A binder at this site on the sigma 54 modulation protein / S30EA ribosomal protein from Thermomonosporaceae had to match two kinds of chemistry. The target's strands displayed a mixture of polar and nonpolar side chains, while the helix beside them was rich in positively charged arginine.

Target sequence: MSHQQAPLPAIRVTVSKQVAPEDVDRAREVIIRVLAHAPDPVLSVHLTLGVLADPAVPNPAMVSVRVDLNGRPVNAHAAGPVMPHAVALTGERLRNRLEHMSRDRRARRGHHHATAFEEADR

The starting design was a 91-residue minibinder: MFMTIEDMAEEIFDAVFYLLYQSGGRREETLPFYSEEPDREFEAIINVTESKEIYIDIKRAPGEPENEEVDEMLEKLDEKAREIIERRLYQ

Here is the predicted structure of the unmutated complex.
Amino acid sequence: MSHQQAPLPAIRVTVSKQVAPEDVDRAREVIIRVLAHAPDPVLSVHLTLGVLADPAVPNPAMVSVRVDLNGRPVNAHAAGPVMPHAVALTGERLRNRLEHMSRDRRARRGHHHATAFEEADR
Amino acid sequence: MFMTIEDMAEEIFDAVFYLLYQSGGRREETLPFYSEEPDREFEAIINVTESKEIYIDIKRAPGEPENEEVDEMLEKLDEKAREIIERRLYQ
């Protein structure tokens, strides 16, 4: 079990097009759930949602998240045919990025910390 | 975690779309990606101009060693991303 994290800051939301309130709420919930597992303190979160009016655009629902993870930017973007799809894909991409950052940190430092009884490597 | 060239190219396209339509004037985005075998980091640096010209530079992350298999994958990713952009934005 990881140590307690600082509470998440309020998510700043920008709605660029006509977006249903329930889609905003869904996006906020997804991002909060993903960031609950962040490996470092979350300093800010900016969520942007919009639906493009251009009929030639096959994936007009756009979701972007920009996260300040203890001074490091962690961003994800997704388009989809409808807002729920774009929201889910943005969350998945953010989760994947956070998971890889955790793995990369462990690889660079070795396996010094998994539990109190594992080999320390400094 | 498993990402295909198609998955990565789709994310590159979505970042292009973000820069074109949602960023509020931001012109550059950098997307880190990771290969699974060998375990190497690379990145796509995406730039759009005021006239909506799109530039993509896909390269090994700074400090990563040379690796022929990674470089071949980066070329395939570049080709796929450009194919998607051409098909969806210019058709």

All structures and binding effects described here were computed, and however plausible, none was measured. Each variant was compared with the parent sequence, meaning the best design at that point, and all mutations were in the binder.

## Variant 1: Tyr18 to Gln

Tyr18, in the binder's first helix, lay against target Ser64 and His77 and hydrogen-bonded to Arg66. Its mutation to Gln was predicted to be strongly deleterious and was not kept. No reliable binding arrangement emerged, suggesting that a flexible amide could not stand in for the broad aromatic ring on the target's strands.

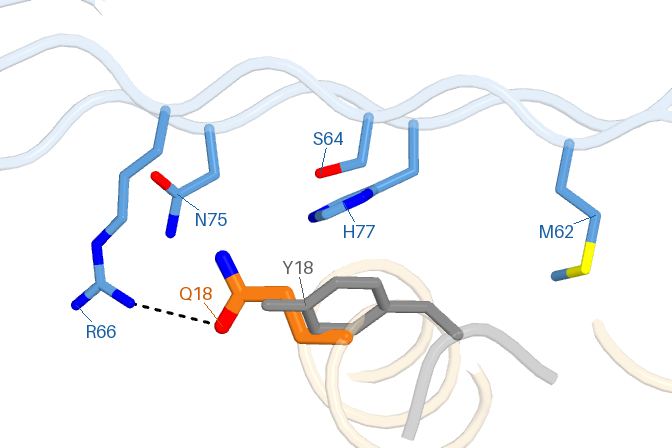
Tyr18 to Gln, with the old side chain in gray, the new one in orange, and target Met62, Ser64, Arg66, Asn75 and His77 in blue. Here and below, any dashes link polar atoms that lie close in one sampled model; the description keeps to bonds found in a majority of the models.

## Variant 2: Glu11 to Arg

In the same helix, Glu11 touched target Arg93 and formed a salt bridge with Arg97. Predicted binding was far weaker with Arg in its place, so Glu stayed. The binder adopted a different orientation in which Arg11 made no lasting contact, probably because the target's arginines repelled the new positive charge.

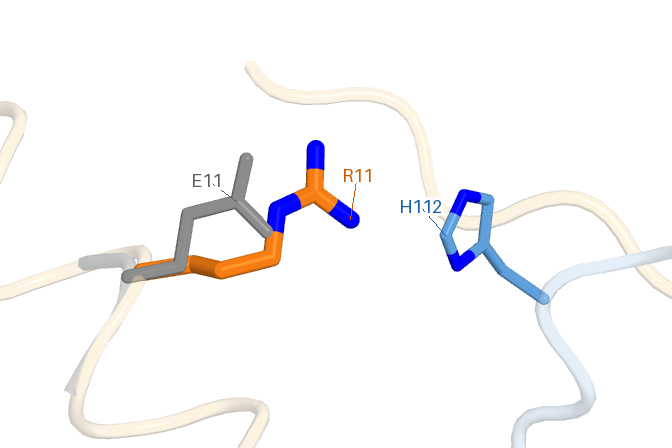
Glu11 to Arg near target His112, with the parent binder superimposed on the new orientation.

## Variant 3: Asp14 to Ile and Ala15 to Tyr

Helix residue Asp14 contacted target Ala78 and Ala79, hydrogen-bonded to the Ala79 backbone and paired with Arg93, while binder Ala15 only grazed target His77. Mutating them to Ile and Tyr, respectively, was predicted to destabilize the complex severely, and both changes were dropped. The binder could not be placed with confidence. Lost polar contacts at position 14 or crowding at position 15 could have been responsible.

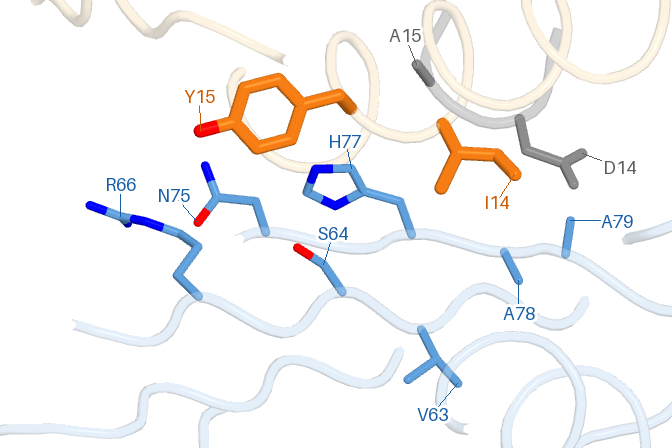
Asp14 to Ile and Ala15 to Tyr, with target residues including His77, Ala78 and Ala79.

## Variant 4: Ala15 to Thr and Leu31 to Asp

Ala15 to Thr was combined with Leu31 to Asp in the binder's first strand. Both original residues brushed target His77, and Leu31 also brushed Arg97. The pair was predicted to be highly deleterious and was rejected. No dependable complex was obtained, perhaps because branched Thr fitted the helix poorly or because Asp put a charge where a nonpolar group was needed.

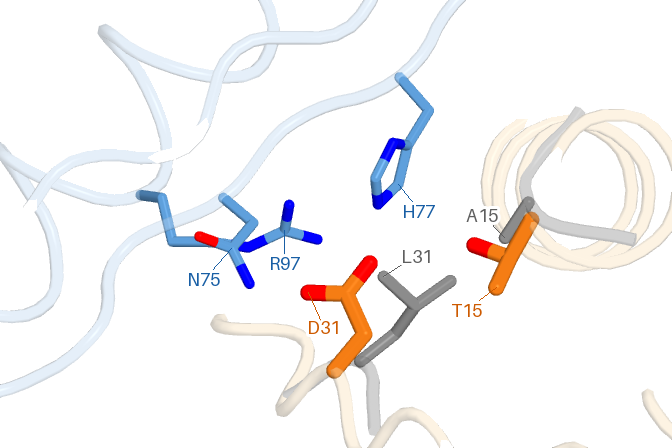
Ala15 to Thr and Leu31 to Asp, overlaid on the parent's bound position, with target Asn75, His77 and Arg97.

## Variant 5: Phe17 to Leu

Phe17 reached from the first helix to a nonpolar patch formed by target Leu52, Val57 and Met62. Mutation to Leu was predicted to be strongly beneficial, and this variant became the parent sequence. The binder shifted, with Leu17 retaining Val57 and Met62 but leaving Leu52. The smaller side chain may have let the helix settle more favorably than the rigid ring had allowed.

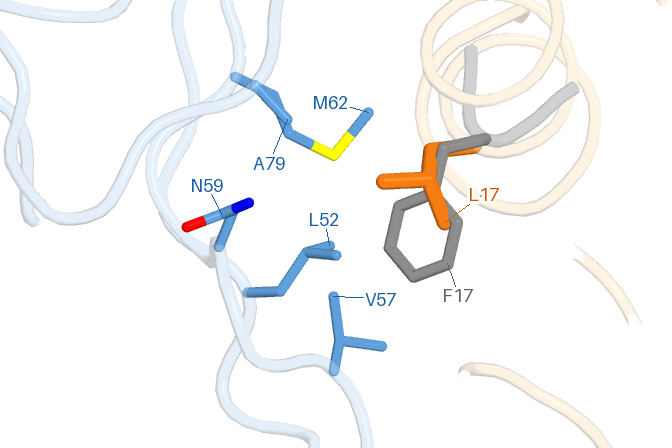
Phe17 to Leu, with target residues including Leu52, Val57 and Met62.

## Variant 6: Phe2 to Lys

Phe2, in the binder's N-terminal loop, had no persistent contact with the target. Changing it to Lys was predicted to be neutral, and the parent sequence stood. Although the binder moved somewhat, Lys2 found no partner either, consistent with a position outside the interface.

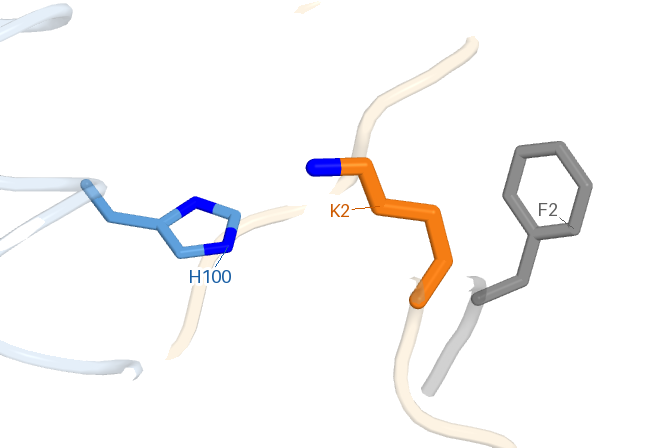
Phe2 to Lys and target His100, with the parent binder superimposed on the new placement.

## Variant 7: Phe2 to Glu and Leu17 to Arg

The unengaged Phe2 became Glu, and Leu17, which rested on target Val57 and Met62, became Arg. Predicted binding was about the same, and neither mutation was adopted. Glu2 remained free, while Arg17 lay against Met62 and hydrogen-bonded to the target backbone at Pro58 and Asn59. The binder shifted, and its Gln22 lost a hydrogen bond to target Ser64. The long hydrocarbon stem of Arg may have partly replaced Leu.

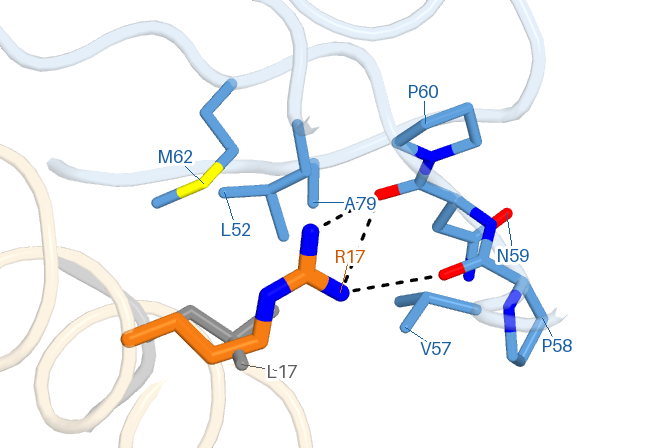
Leu17 to Arg, with target residues including Val57, Pro58, Asn59 and Met62.

## Variant 8: Gln22 to Leu and Pro32 to Arg

Helix residue Gln22 touched target Thr48 and Met62 and hydrogen-bonded to Ser64 and the Met62 backbone. Binder Pro32, in the first strand, lay against target Arg97 and bonded to it through its own backbone. Replacing them with Leu and Arg, respectively, was predicted to stabilize the complex, and both mutations entered the parent sequence.

In the shifted complex, Leu22 contacted target Thr48, Leu49 and Met62. Arg32 kept the backbone bond, reached target Met101 and hydrogen-bonded to the Pro73 backbone, while binder Glu11 gained a bond to the target's His77 backbone. These gains apparently outweighed the lost Gln22 bonds and the like charges brought together (binder Arg32 and Glu41 near target Arg72 and Asp104, respectively). This variant alone could not apportion the benefit.

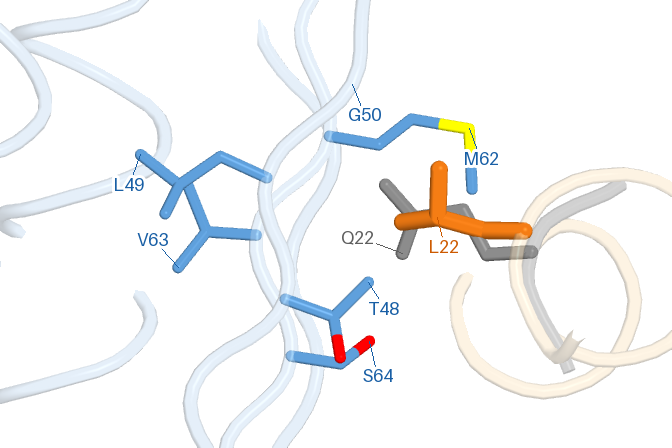
Gln22 to Leu, with target residues including Thr48, Leu49, Met62 and Ser64.

## Variant 9: Tyr18 to Phe

In the new parent sequence, Tyr18 still met target Ser64 and His77 but showed no hydrogen bond to Arg66. Removing its hydroxyl by mutation to Phe weakened predicted binding, and Tyr was retained. Phe18 preserved both contacts and added target Thr48, and binder Thr30 gained a backbone bond to target Asn75. The hydroxyl therefore seemed useful, although the contacts did not explain why.

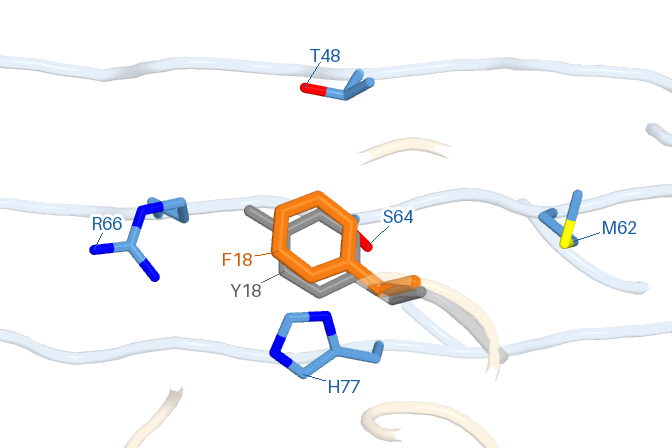
Tyr18 to Phe among target Thr48, Met62, Ser64, Arg66 and His77.

## Variant 10: Ala15 to Met

Ala15, by now seated against target His77, was mutated to Met. The change was predicted to destabilize the complex greatly and was discarded. Met15 still touched His77, but binder Asp14, Arg26 and Glu29 lost packing against target His77, Arg66 and Asn75, respectively. The longer side chain probably disturbed a close fit, which new contacts from binder Tyr21 and Tyr34 did not offset.

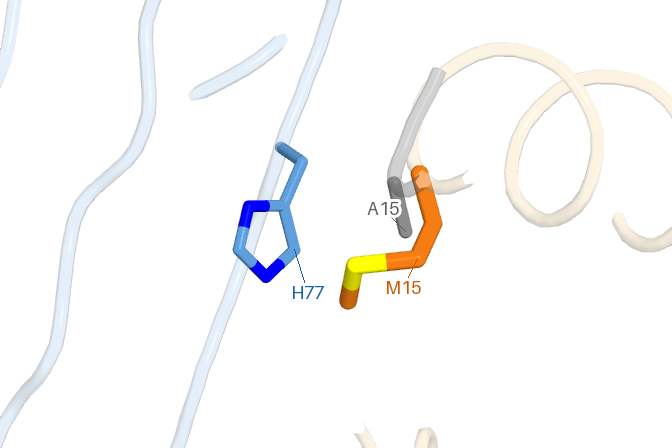
Ala15 to Met beside target His77.

## Variant 11: Met1 to Gly and Arg32 to Pro

Met1, whose backbone bonded to target Asn96, became Gly, and Arg32, which engaged target Pro73, Arg97 and Met101, reverted to Pro. The predicted effect was neutral, leaving the parent sequence unchanged. Gly1 only skimmed target Arg103, and Pro32 maintained the backbone bond to Arg97. This hinted that Leu22 had supplied much of the gain in variant 8, although the accompanying Gly mutation left that uncertain.

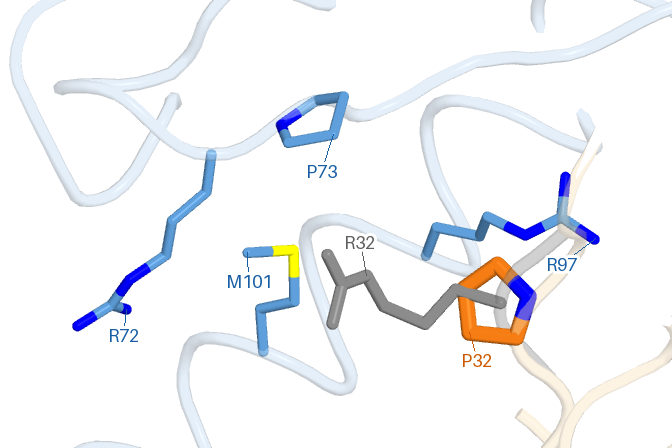
Arg32 to Pro, with target Arg72, Pro73, Arg97 and Met101.

## Variant 12: Tyr18 to Leu and Arg26 to Glu

Tyr18, lying on target Ser64 and His77, was changed to Leu, and loop residue Arg26, pressed against the like-charged target Arg66, was changed to Glu. Predicted binding was much weaker, and the pair was set aside. Glu26 formed a salt bridge with Arg66, and Leu18 contacted target Met62, Ser64 and His77. However, binder Glu11, Asp14 and Ala15 all lost contacts with His77. Loss of the tyrosine was the likelier cause, given variants 1 and 9.

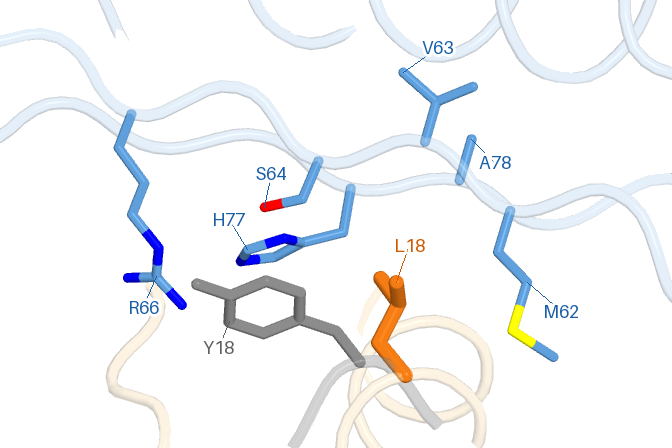
Tyr18 to Leu, with target residues including Met62, Ser64, Arg66 and His77.

## Variant 13: Glu10 to Asp

Glu10, in the first helix, made only glancing contact with target Arg93. Shortening it to Asp was predicted to be neutral and was not carried forward. Asp10 kept the same charge and the same marginal contact, which probably left the interface undisturbed.

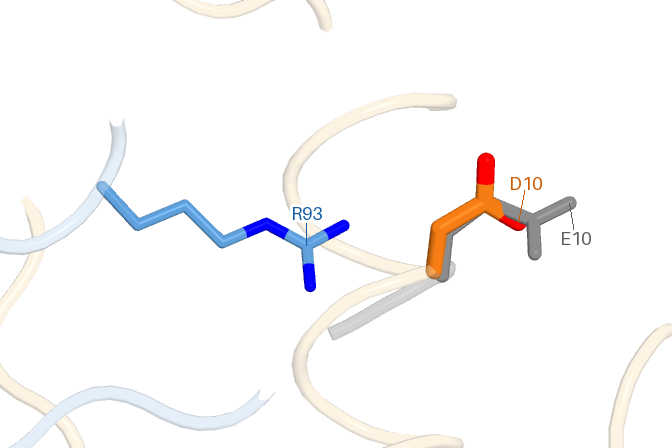
Glu10 to Asp near target Arg93.

## Variant 14: Phe33 to Tyr

Strand residue Phe33 scarcely reached target Arg97. With Tyr here, predicted binding was essentially unchanged, so Phe remained. Tyr33 was equally peripheral, and its hydroxyl appeared to offer the target nothing. Binder Glu11 lost its bond to the target's His77 backbone without evident cost.

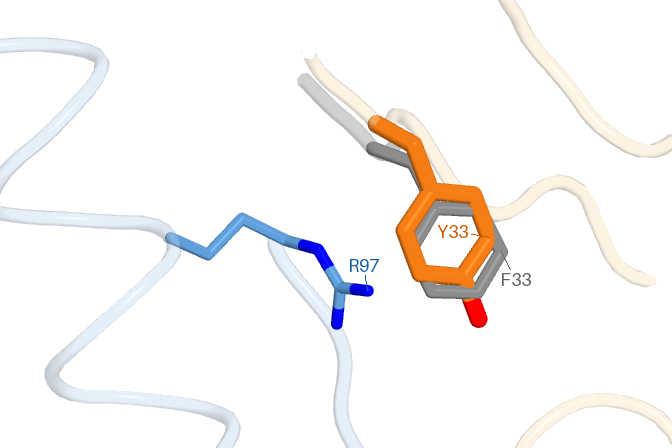
Phe33 to Tyr near target Arg97.

## Variant 15: Glu29 to Tyr

From the first strand, Glu29 formed a salt bridge with target Arg66 and hydrogen bonds with Asn75 and His77. Its mutation to Tyr was predicted to be severely deleterious and was rejected. No bound arrangement could be assigned reliably. A bulky, uncharged ring presumably could not reproduce the polar network organized around the carboxylate.

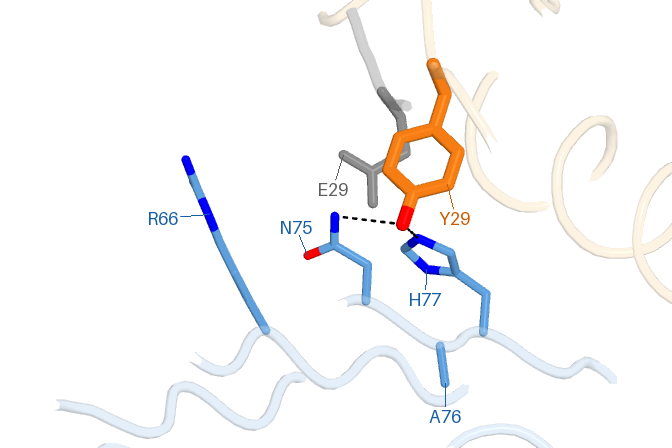
Glu29 to Tyr, with target Arg66, Asn75, Ala76 and His77.

## Variant 16: Ala15 to His

Ala15, whose methyl group faced target His77, was replaced with His. A large loss of binding was predicted, and Ala was kept. His15 touched and hydrogen-bonded to His77, and binder Tyr18 regained its bond to target Arg66. Yet the binder shifted, and its Glu11, Asp14 and Glu29 each lost an interaction with His77. As with Met, extra bulk seemed to displace the neighbors.

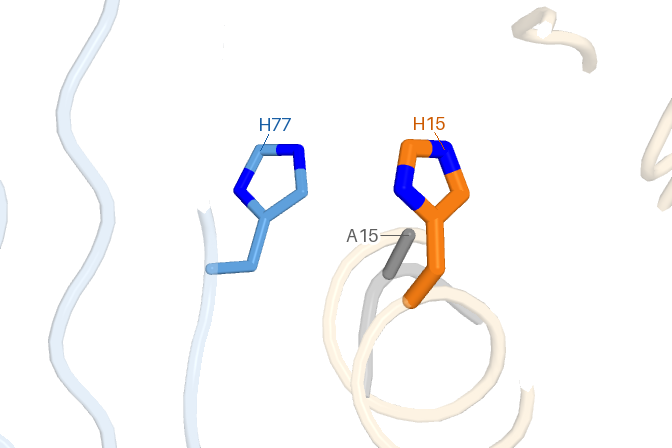
Ala15 to His beside target His77.

## Variant 17: Glu11 to Asp

Glu11 touched target Arg93, paired with Arg97 and bonded to the His77 backbone. Mutation to Asp was predicted to neither stabilize nor destabilize the complex, and the parent sequence was retained. Asp11 gave up the backbone bond but formed salt bridges with both arginines. Alongside variant 2, this suggested that charge mattered more here than length.

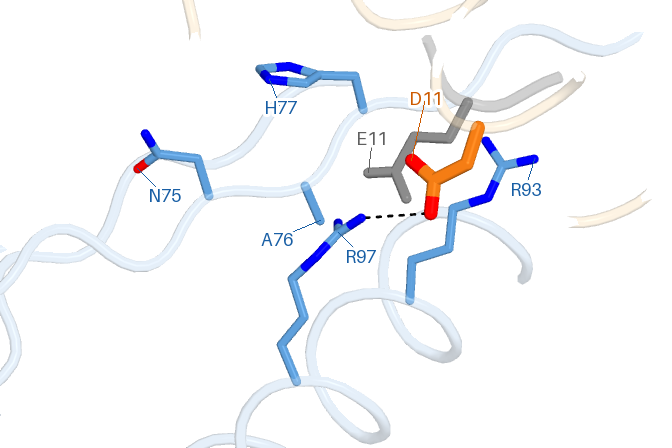
Glu11 to Asp, with target residues including His77, Arg93 and Arg97.

## Variant 18: Asp14 to Leu and Leu31 to Ile

Asp14, which lay along target His77 to Ala79 and made polar bonds to Ala79 and Arg93, became Leu. Binder Leu31, only loosely touching target Asn75, His77 and Arg97, became Ile. Together the mutations were predicted to be neutral, and neither was kept. Leu14 lost the polar bonds but covered the same stretch plus target Met62, while Ile31 settled against His77. Added packing may have compensated, which made Tyr15 the more probable source of trouble in variant 3.

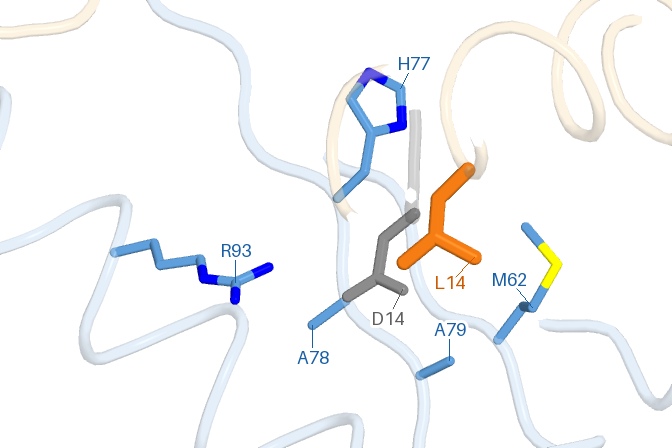
Asp14 to Leu, with target Met62, His77, Ala78, Ala79 and Arg93.

## Variant 19: Tyr21 to Val and Asp39 to Thr

Helix residue Tyr21, resting on target Leu52, was mutated to Val, and loop residue Asp39, salt-bridged to target Arg103, was mutated to Thr. Predicted binding stayed about level, and the variant was not adopted. Val21 contacted target Met62 instead, while Thr39 had no stable partner. The salt bridge may have been worth little, as is common for those exposed to water.

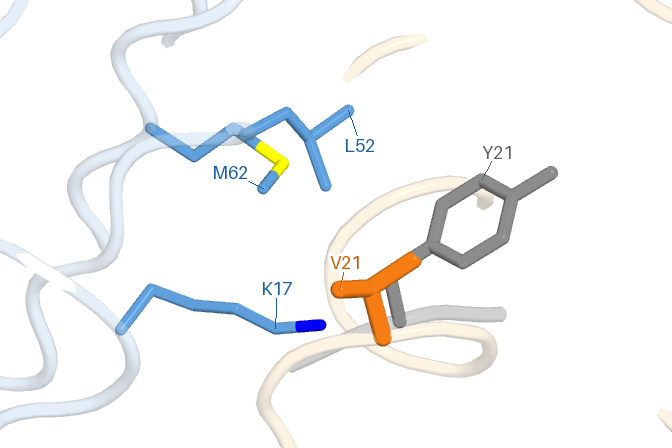
Tyr21 to Val, with target Lys17, Leu52 and Met62.

## Final design and target preferences

The best design overall was variant 8, carrying Phe17 to Leu, Gln22 to Leu and Pro32 to Arg. Its interface was modelled with confidence, and its predicted binding was far stronger than that of the starting design.

Final sequence: MFMTIEDMAEEIFDAVLYLLYLSGGRREETLRFYSEEPDREFEAIINVTESKEIYIDIKRAPGEPENEEVDEMLEKLDEKAREIIERRLYQ

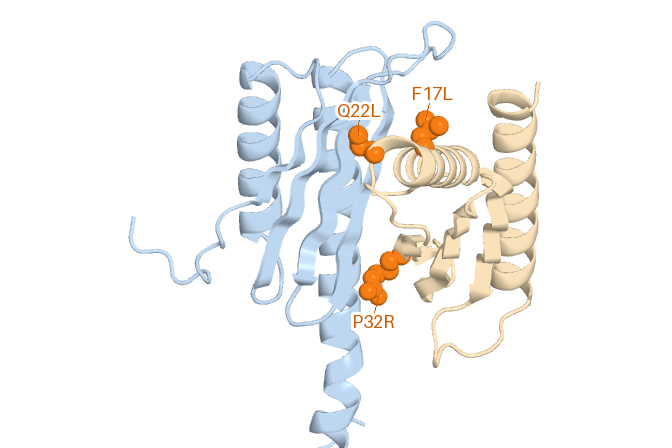
The final complex, with the target in pale blue, the binder in pale orange and side chains that differ from the start as orange spheres.

The predictions favored a close fit around target His77, supplied by a small Ala at binder position 15, Tyr at 18 and Glu at 29, the last also pairing with target Arg66. They favored an acidic residue at 11, facing target Arg93 and Arg97. Near target Met62, Leu was preferred to Phe at 17, where Arg also appeared acceptable, and Leu probably helped at 22. Position 14 accepted Asp or, together with Ile31, Leu, and position 32 made its backbone bond with either Pro or Arg. Positions 1, 2, 10, 21, 33 and 39 tolerated the changes tried.

The predictions argued against a positive charge at 11, added bulk at 15, replacing the tyrosine at 18 and exchanging the carboxylate at 29 for an aromatic ring. A new hydrogen bond or salt bridge did not rescue predicted binding in variants that loosened the shared packing around target His77.